Student: The target is the EthD domain-containing protein from Candidatus Schekmanbacteria.

Target sequence: MLNIIVCYRLKPEVTNEEYEKYFKQEKYPLVMSFPSVNTFKLNRVMETLEGKGTADYVGVLEIESLASYQRDRETIEFQEFLSKWITFVEPSSINVSYVEEVRI

Starting binder sequence: MSARERYEELMRRVVGRMFQFFSRLPNPEPYLDSPEKVHEPSEESLNEQIDIMSDLIRQAEEAGDEERERKAREIRAMLEELREIAAEM

Backbone model:
């Protein structure tokens, strides 16, 4: 299974409630509209059990392929999405990884 | 379409593109807040960002990184276009 993992913190002035409203109303429908995206799940970090907490949220996208996702990332629609998204999150906290499940 | 509307349309593309570009630099931290500075049509802010892109073009040339140079030049051109639109406002 091929996924994109997105970790980030909110800006100090943005509450969880405000961000999750934006997610439900705007981010989720928009991200799901891209051809490469099969599923999108948002996880709120409730507690960091060990180590330093570096994220408030962890998003997980299941994608068709990295190539198709990279094409989506080059679209005007994706660039406009990014411009709005970074008004809610600390840009320096954003980490985006392309990952593959390690099978047992 | 008004100059304000033209600015906002192009600005949203430029901000997203700048963020994608800076995030992939070897040392992205100094630049990650820069895209937000072009939201308003400030000649001073746009000139600062154009200067930043010019420096990054020189760095890409010195490193022989043709892809980074190309992308940085594209962003600088878009910022120059934003500056022209801002001057009409």
């Amino acid at each position: 299974m091929l996924n994109i993992i997105v970790c980030y913190r909110l800006k100090p002035e943005v509450t969880n409630e405000e961000y999750e409203k934006y997610f439900k109303q705007e981010k989720y429908p928009l991200v799901m509209s891209f051809p490469s995206v099969n599923t999108f799940k948002l996880n709120r970090v409730m507690e960091t059990l060990e180590g330093k907490g570096t994220a408030d949220y962890v998003g997980v996208l299941e994608i068709e392929s990295l190539a198709s996702y990279q094409r989506d990332r080059e679209t005007i629609e994706f660039q406009e999405f990014l411009s709005k998204w970074i008004t809610f999150v600390e840009p320096s906290s954003i980490n985006v990884s392309y990952v593959e499940e390690v099978r047992i | 379409m008004s100059a304000r509307e033209r600015y906002e349309e192009l600005m949203r593309r430029v901000v997203g593109r700048m963020f994608q570009f800076f995030s992939r630099l070897p040392n992205p931290e100094p630049y990650l807040d820069s895209p937000e500075k072009v939201h308003e049509p400030s000649e001073e802010s746009l000139n600062e960002q154009i200067d930043i892109m010019s420096d990054l073009i020189r760095q890409a040339e010195e490193a022989g990184d043709e892809e980074r140079e190309r992308k940085a030049r594209e962003i600088r051109a878009m910022l120059e276009e934003l500056r022209e639109i801002a001057a009409e406002m």

Nothing here is measured in a lab; structures and outcomes alike are computed predictions.

Should the binder substitutions Q to I at position 20 and E to S at position 29 go into affinity maturation?

Tutor: No; they are predicted to undermine binding severely. Q20, on the binder's first helix, hydrogen-bonds to the backbone of target R73 and rests against target L82, while E29, on the second helix, only grazes target S92. Isoleucine's side chain cannot make that bond, a plausible cause, though the variant has no reliable placement to inspect.

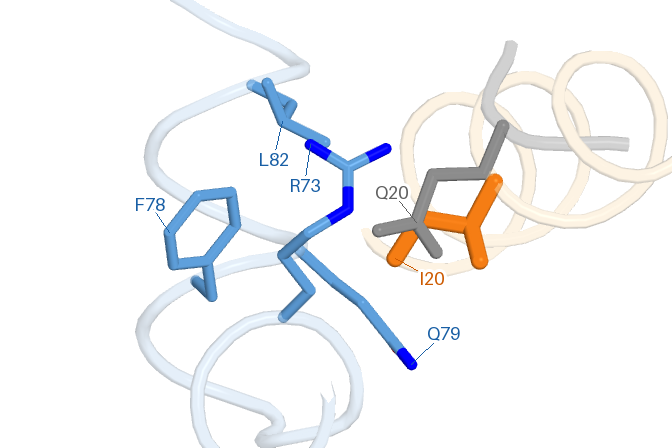
Q to I at position 20 near target R73, Q79 and L82, with the old side chain gray, the new one orange and target residues blue. The close-ups each come from a single predicted structure, whose polar contacts are dashed; the text follows the consensus of the predictions, so the two can differ.

Student: What happens to affinity with G to T at position 16 and L to N at position 32?

Tutor: Predicted affinity falls steeply, and the binding geometry becomes uncertain. Binder G16 lies just off target Q79, L82 and S83, where a side chain may not fit. Binder L32 covers target P91 and S92, and polar asparagine probably suits the proline ring less well.

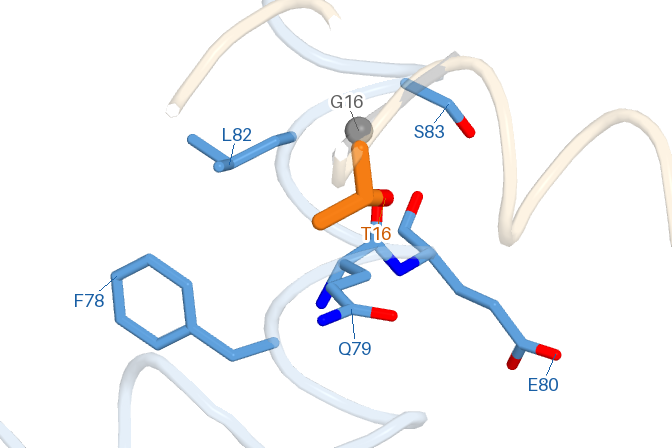
G to T at position 16, overlaid on the earlier design's pose, near target Q79, L82 and S83.

Student: Does a variant with R to Y at position 17 and Q to E at position 20 retain, exceed or fall short of the running best's binding?

Tutor: It is predicted to fall short, with no dependable pose. Binder R17 only brushes target Q79. Glutamate keeps the shape of Q20 but cannot donate a hydrogen bond, which could matter at the backbone of target R73.

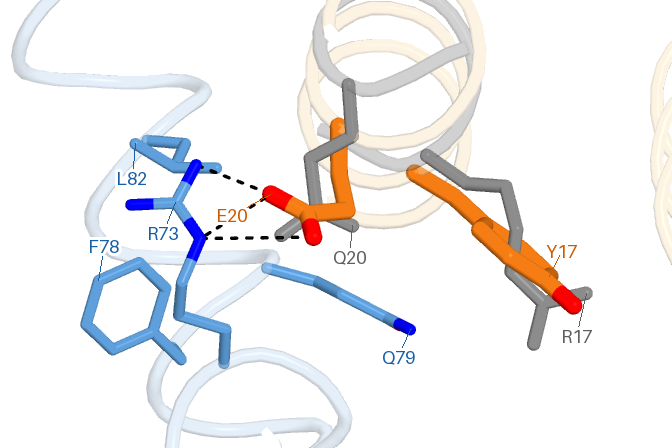
Q to E at position 20 and R to Y at position 17, near target R73, Q79 and L82.

Student: Would R to N at position 12 with G to P at position 16 be preferred over the running best?

Tutor: No, the running best is expected to bind far better. Binder R12 lightly touches target Q79, E80 and S83. The new contacts are unclear, but proline at 16 could both bend the first helix and crowd the target.

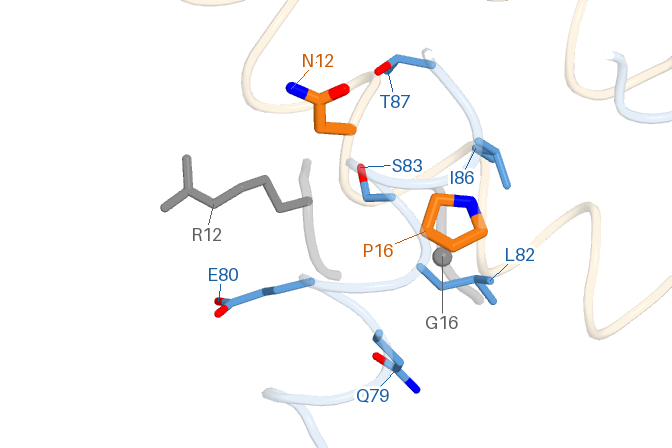
G to P at position 16 and R to N at position 12, near target Q79, E80, L82 and S83.

Student: Would G to S at position 16 with L to V at position 32 outcompete the running best?

Tutor: No, it is predicted to lose badly, without settling into a clear position. Even serine may be too large beside target Q79, L82 and S83. Alternatively, valine, though hydrophobic, may be too short to reach target P91 as leucine does.

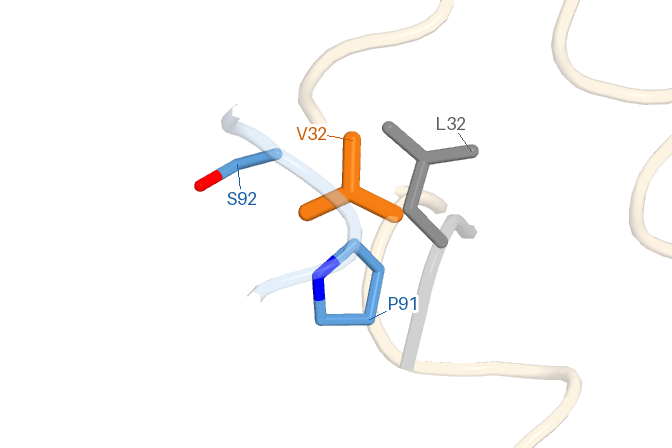
L to V at position 32, near target P91 and S92.

Student: Should G to Q at position 16 and D to F at position 33 go into affinity maturation?

Tutor: No; modelled binding is much weaker and the pose unresolved. Binder D33 sits at the edge of target P91, with little contact to lose. Every replacement of G16 so far accompanies a large drop, suggesting a tight space, although each comes with another substitution.

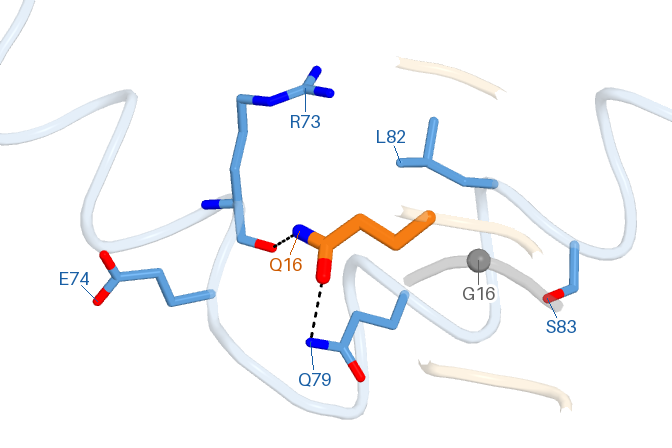
G to Q at position 16, near target Q79, L82 and S83.

Student: What happens to affinity with V to I at position 15, R to I at position 24, E to L at position 29 and L to Q at position 32?

Tutor: Computed affinity drops sharply, leaving no trustworthy geometry. Binder V15 sits against target S83, where isoleucine adds bulk, and glutamine puts a polar group where L32 covers target P91. Removing binder R24 should relieve repulsion from target R73, but any benefit is hidden.

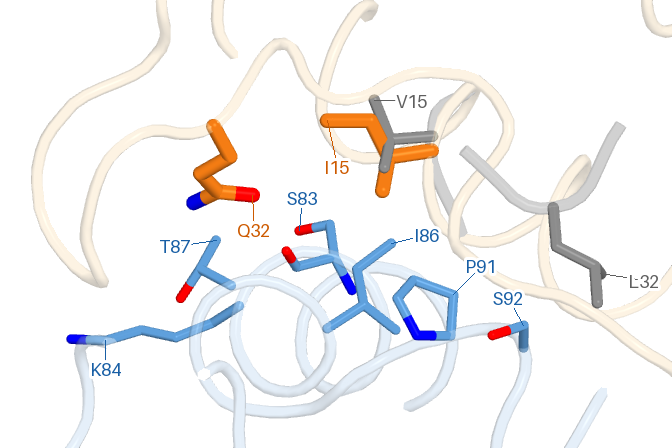
L to Q at position 32 and V to I at position 15, overlaid on the earlier design's pose, near target S83, P91 and S92.

Student: How does a variant with R to W at position 13, F to H at position 19, Q to K at position 20 and E to D at position 36 compare with the running best?

Tutor: It falls far short in predicted binding, and its placement is uncertain. Binder R13 leans on target I76, F19 fills the hydrophobic patch of target I86, P91 and I94, and E36 forms a salt bridge with target K11. Histidine is more polar than phenylalanine, aspartate reaches less far than glutamate, and lysine at 20 brings positive charge near target R73. Any of these could contribute.

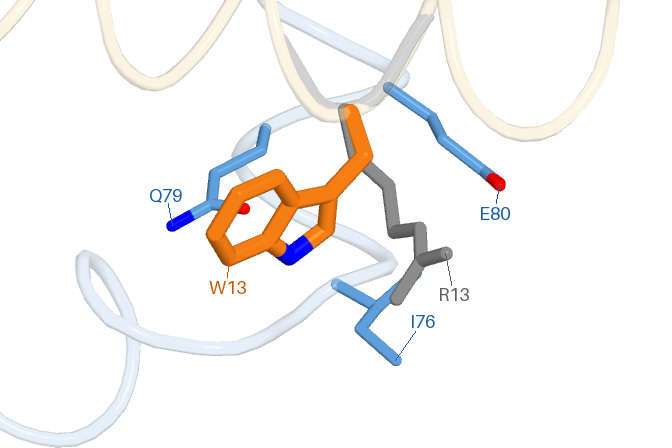
R to W at position 13, overlaid on the earlier design's pose, near target I76, Q79 and E80.

Student: Would you prefer a variant with R to E at position 12, V to I at position 15, L to V at position 32 and E to A at position 36?

Tutor: No, the predictions strongly favor the running best and give this variant no firm pose. Alanine cannot pair with target K11, and glutamate at 12 may repel target E80. The substitutions at 15 and 32 recur from earlier losses, still without being isolated.

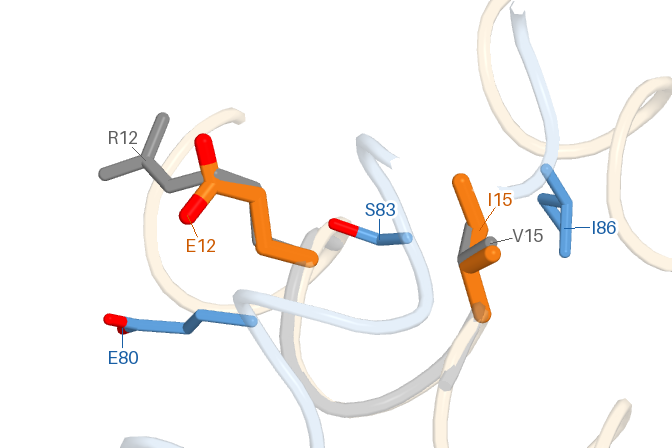
R to E at position 12 and V to I at position 15, overlaid on the earlier design's pose, near target E80, S83 and I86.

Student: Would R to Y at position 13 with S to D at position 54 outcompete the running best?

Tutor: Yes, it is predicted to bind better, and it becomes the running best. Where R13 rests on target I76, Y13 lies against both I76 and Q79, as a broad ring can. Target Q79 also gains packing from binder R17 and hydrogen bonds from R17's backbone and binder Q20. Position 54, on the third helix, makes no lasting target contact, so tyrosine is the likelier contributor.

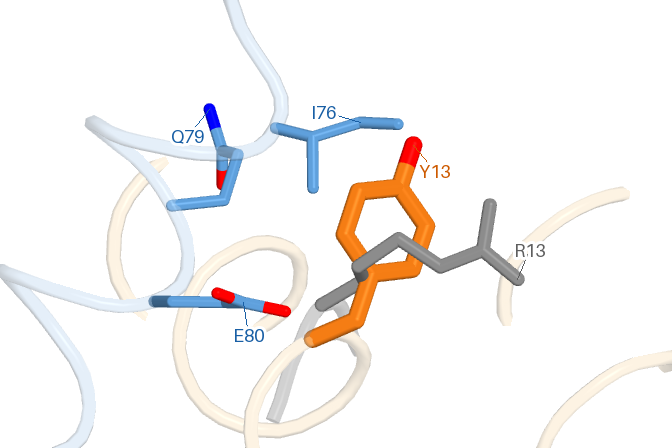
R to Y at position 13, near target I76, Q79 and E80.

Student: Should R to P at position 12 and K to E at position 71 go into affinity maturation?

Tutor: Yes; they boost predicted binding greatly, and both are carried forward. In the design bearing Y13, the backbone of R12 hydrogen-bonds to target S83, whereas P12 packs against target E80. Position 71, on the fourth helix, has no steady target contact. Proline's compact ring may fit snugly here, but the contacts hardly explain so large a gain.

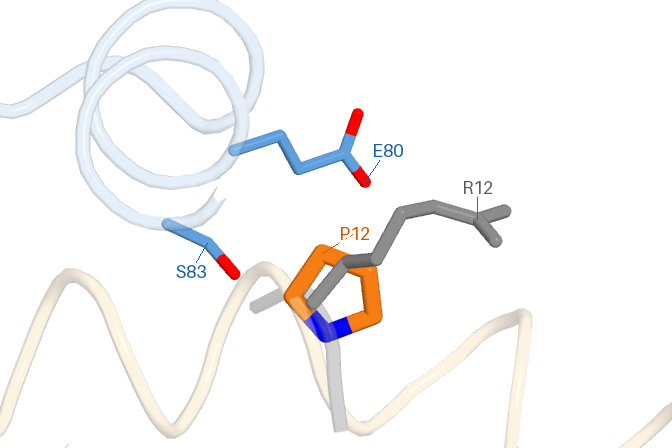
R to P at position 12, near target E80 and S83.

Student: What happens to affinity with V to A at position 15 and H to A at position 39?

Tutor: Predicted affinity falls a long way. A15 barely reaches target S83, which V15 packs against, and A39 loses the histidine's light touch on target S83 and T87. Binder F19 also slips off target P91, and binder E36 off target I86, where it now rests in the running best. Despite a new hydrogen bond from P12's backbone to S83, the smaller side chains seem to loosen the fit.

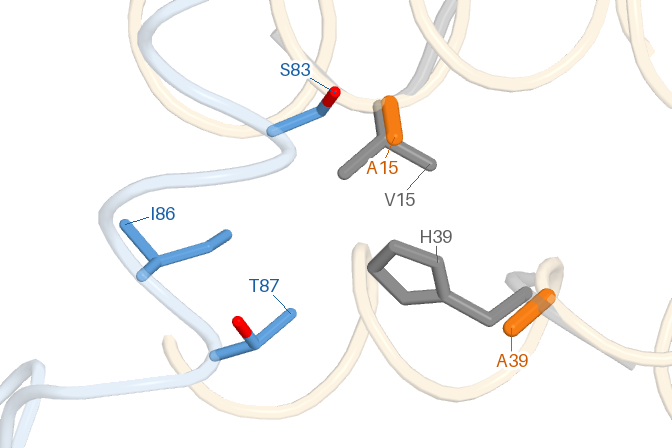
V to A at position 15 and H to A at position 39, near target S83, I86 and T87.

Student: Does a variant with P to K at position 12, Q to D at position 20, R to A at position 24 and E to F at position 29 match the running best?

Tutor: It falls well short in the predictions, with no credible pose. It gives up proline's fit against target E80 and the salt bridge that R24 now makes with target E74. Aspartate, shorter and charged, is unlikely to reproduce Q20's bonds to target R73 and Q79.

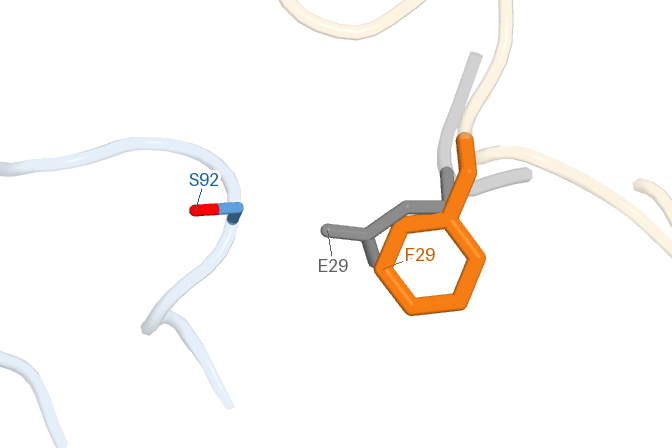
E to F at position 29, overlaid on the earlier design's pose, near target S92.

Student: Would F to W at position 19 with E to I at position 36 be preferred?

Tutor: No, the running best is expected to bind better. F19 spans target I86, P91 and I94, but W19 keeps only I94, so the larger ring seems to fit poorly. I36 packs against target I86 and T87 but forfeits the salt bridge to target K11. A new hydrogen bond from binder H39 to target S83 apparently does not compensate.

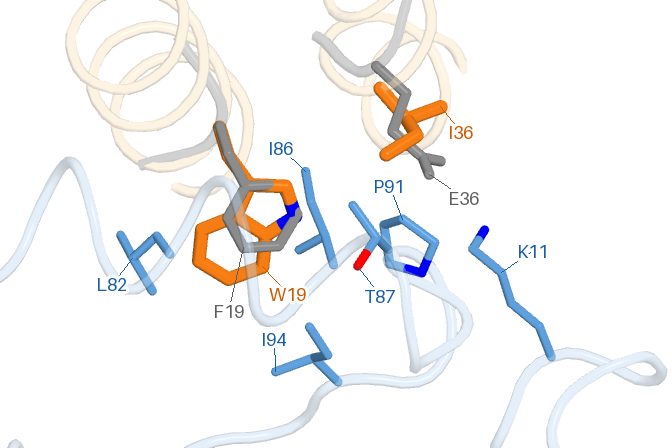
F to W at position 19 and E to I at position 36, near target K11, I86, P91 and I94.

Student: Would P to T at position 12 with R to K at position 24 outcompete the running best?

Tutor: No, it is predicted to lose by a wide margin. T12 still meets target E80, but K24 has no steady contact, losing the salt bridge to target E74 along with the repulsion from R73. Binder E36 also leaves target I86. Arginine's reach may matter beyond its charge, though losing proline could count too.

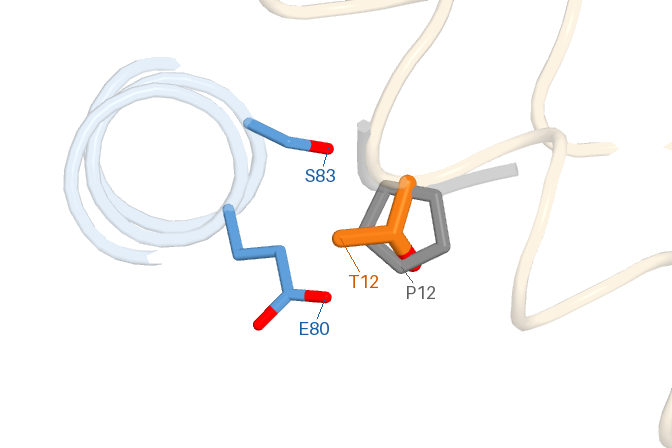
P to T at position 12, near target E80 and S83.

Student: Should E to K at position 9, S to N at position 45, Q to G at position 49 and D to E at position 55 go into affinity maturation?

Tutor: Yes; modelled binding improves, and all four join the running best. Binder position 9 only skims target E80 before and after, though lysine's charge should suit it better. The other three, on the third helix, make no steady target contact. Binder H39 now hydrogen-bonds to target S83 and packs against S83 and T87, but which substitution brings this about is unclear.

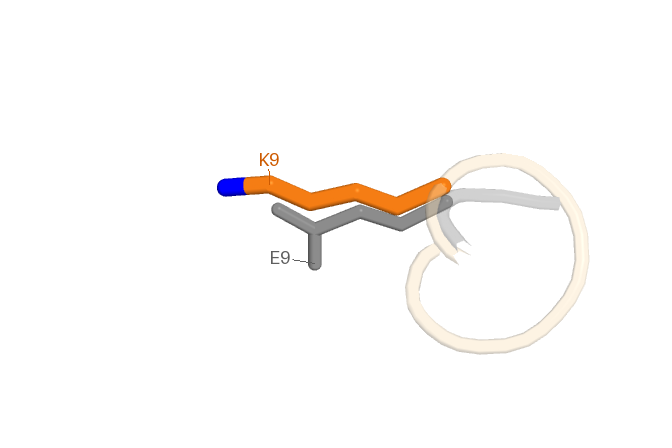
E to K at position 9, with no target residue close enough to be drawn.

Student: What happens to affinity with Y to D at position 13, E to M at position 29, D to E at position 33 and E to R at position 36?

Tutor: Expected affinity plunges, and the pose is no longer reliable. Aspartate removes the ring lying on target I76 and Q79, while arginine at 36 would face target K11 with a like charge. Both seem likelier causes than the peripheral substitutions at 29 and 33.

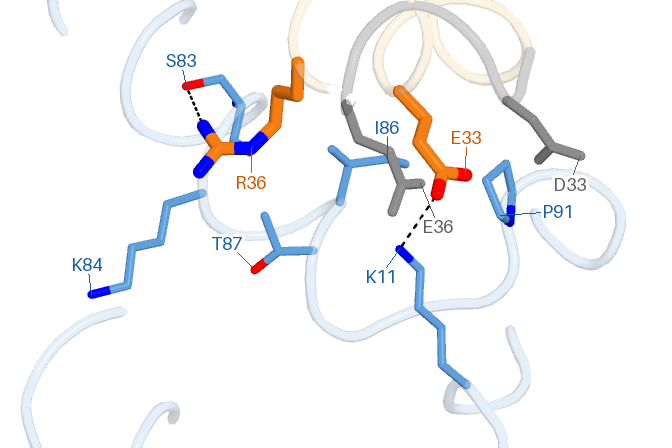
E to R at position 36 and D to E at position 33, near target K11, I86 and P91.

Student: Does R to E at position 17 with F to L at position 19 retain, exceed or fall short of the running best's binding?

Tutor: It is predicted to fall far short, with no clear placement. Glutamate could keep the backbone bond to target Q79 but may not pack there as R17 does. Leucine is hydrophobic, yet may cover target I86, P91 and I94 less fully than phenylalanine.

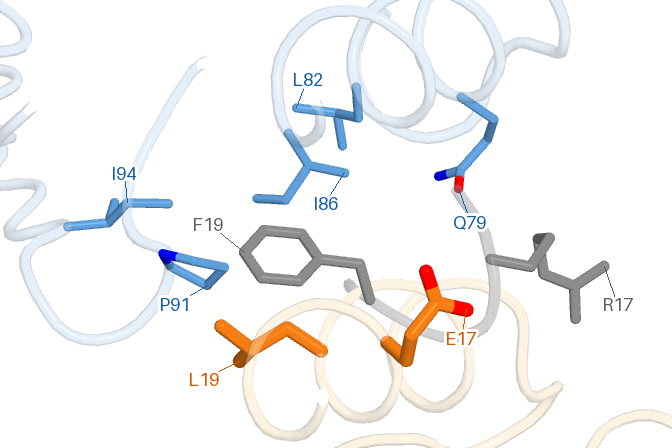
F to L at position 19 and R to E at position 17, near target Q79, I86, P91 and I94.

Student: Which design is best overall, and what does this target want?

Tutor: The best carries K9, P12, Y13, N45, G49, D54, E55 and E71. It has a confidently modelled interface and far better predicted binding than the start.

Final binder sequence: MSARERYEKLMPYVVGRMFQFFSRLPNPEPYLDSPEKVHEPSEENLNEGIDIMDELIRQAEEAGDEEREREAREIRAMLEELREIAAEM

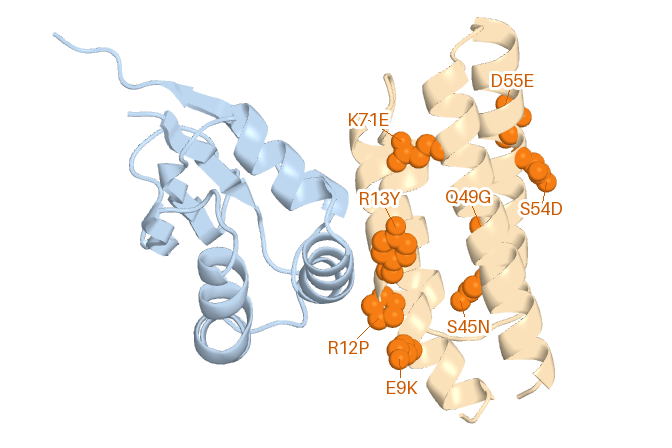
The whole final complex, with the target pale blue, the binder pale orange and side chains that differ from the start as orange spheres.

Tutor: The predictions favor an interface carried by the binder's first two helices, though the substitutions all come in groups, so individual preferences are inferences.

On the first helix, they favor proline at 12 against target E80, tyrosine at 13 over I76 and Q79, valine at 15 against S83, glycine at 16, and arginine at 17 along Q79. Phenylalanine at 19 fits the target's I86, P91 and I94 patch, glutamine at 20 bonds to Q79 and the R73 backbone, and arginine at 24 reaches E74.

On the second helix, they favor leucine at 32 on target P91 and S92, glutamate at 36 paired with K11, and histidine at 39 against S83 and T87.

They argue against adding a side chain at 16, resizing 15 or 19, replacing the amide at 20, putting shorter or polar residues at 32, and removing or reversing the charge at 36.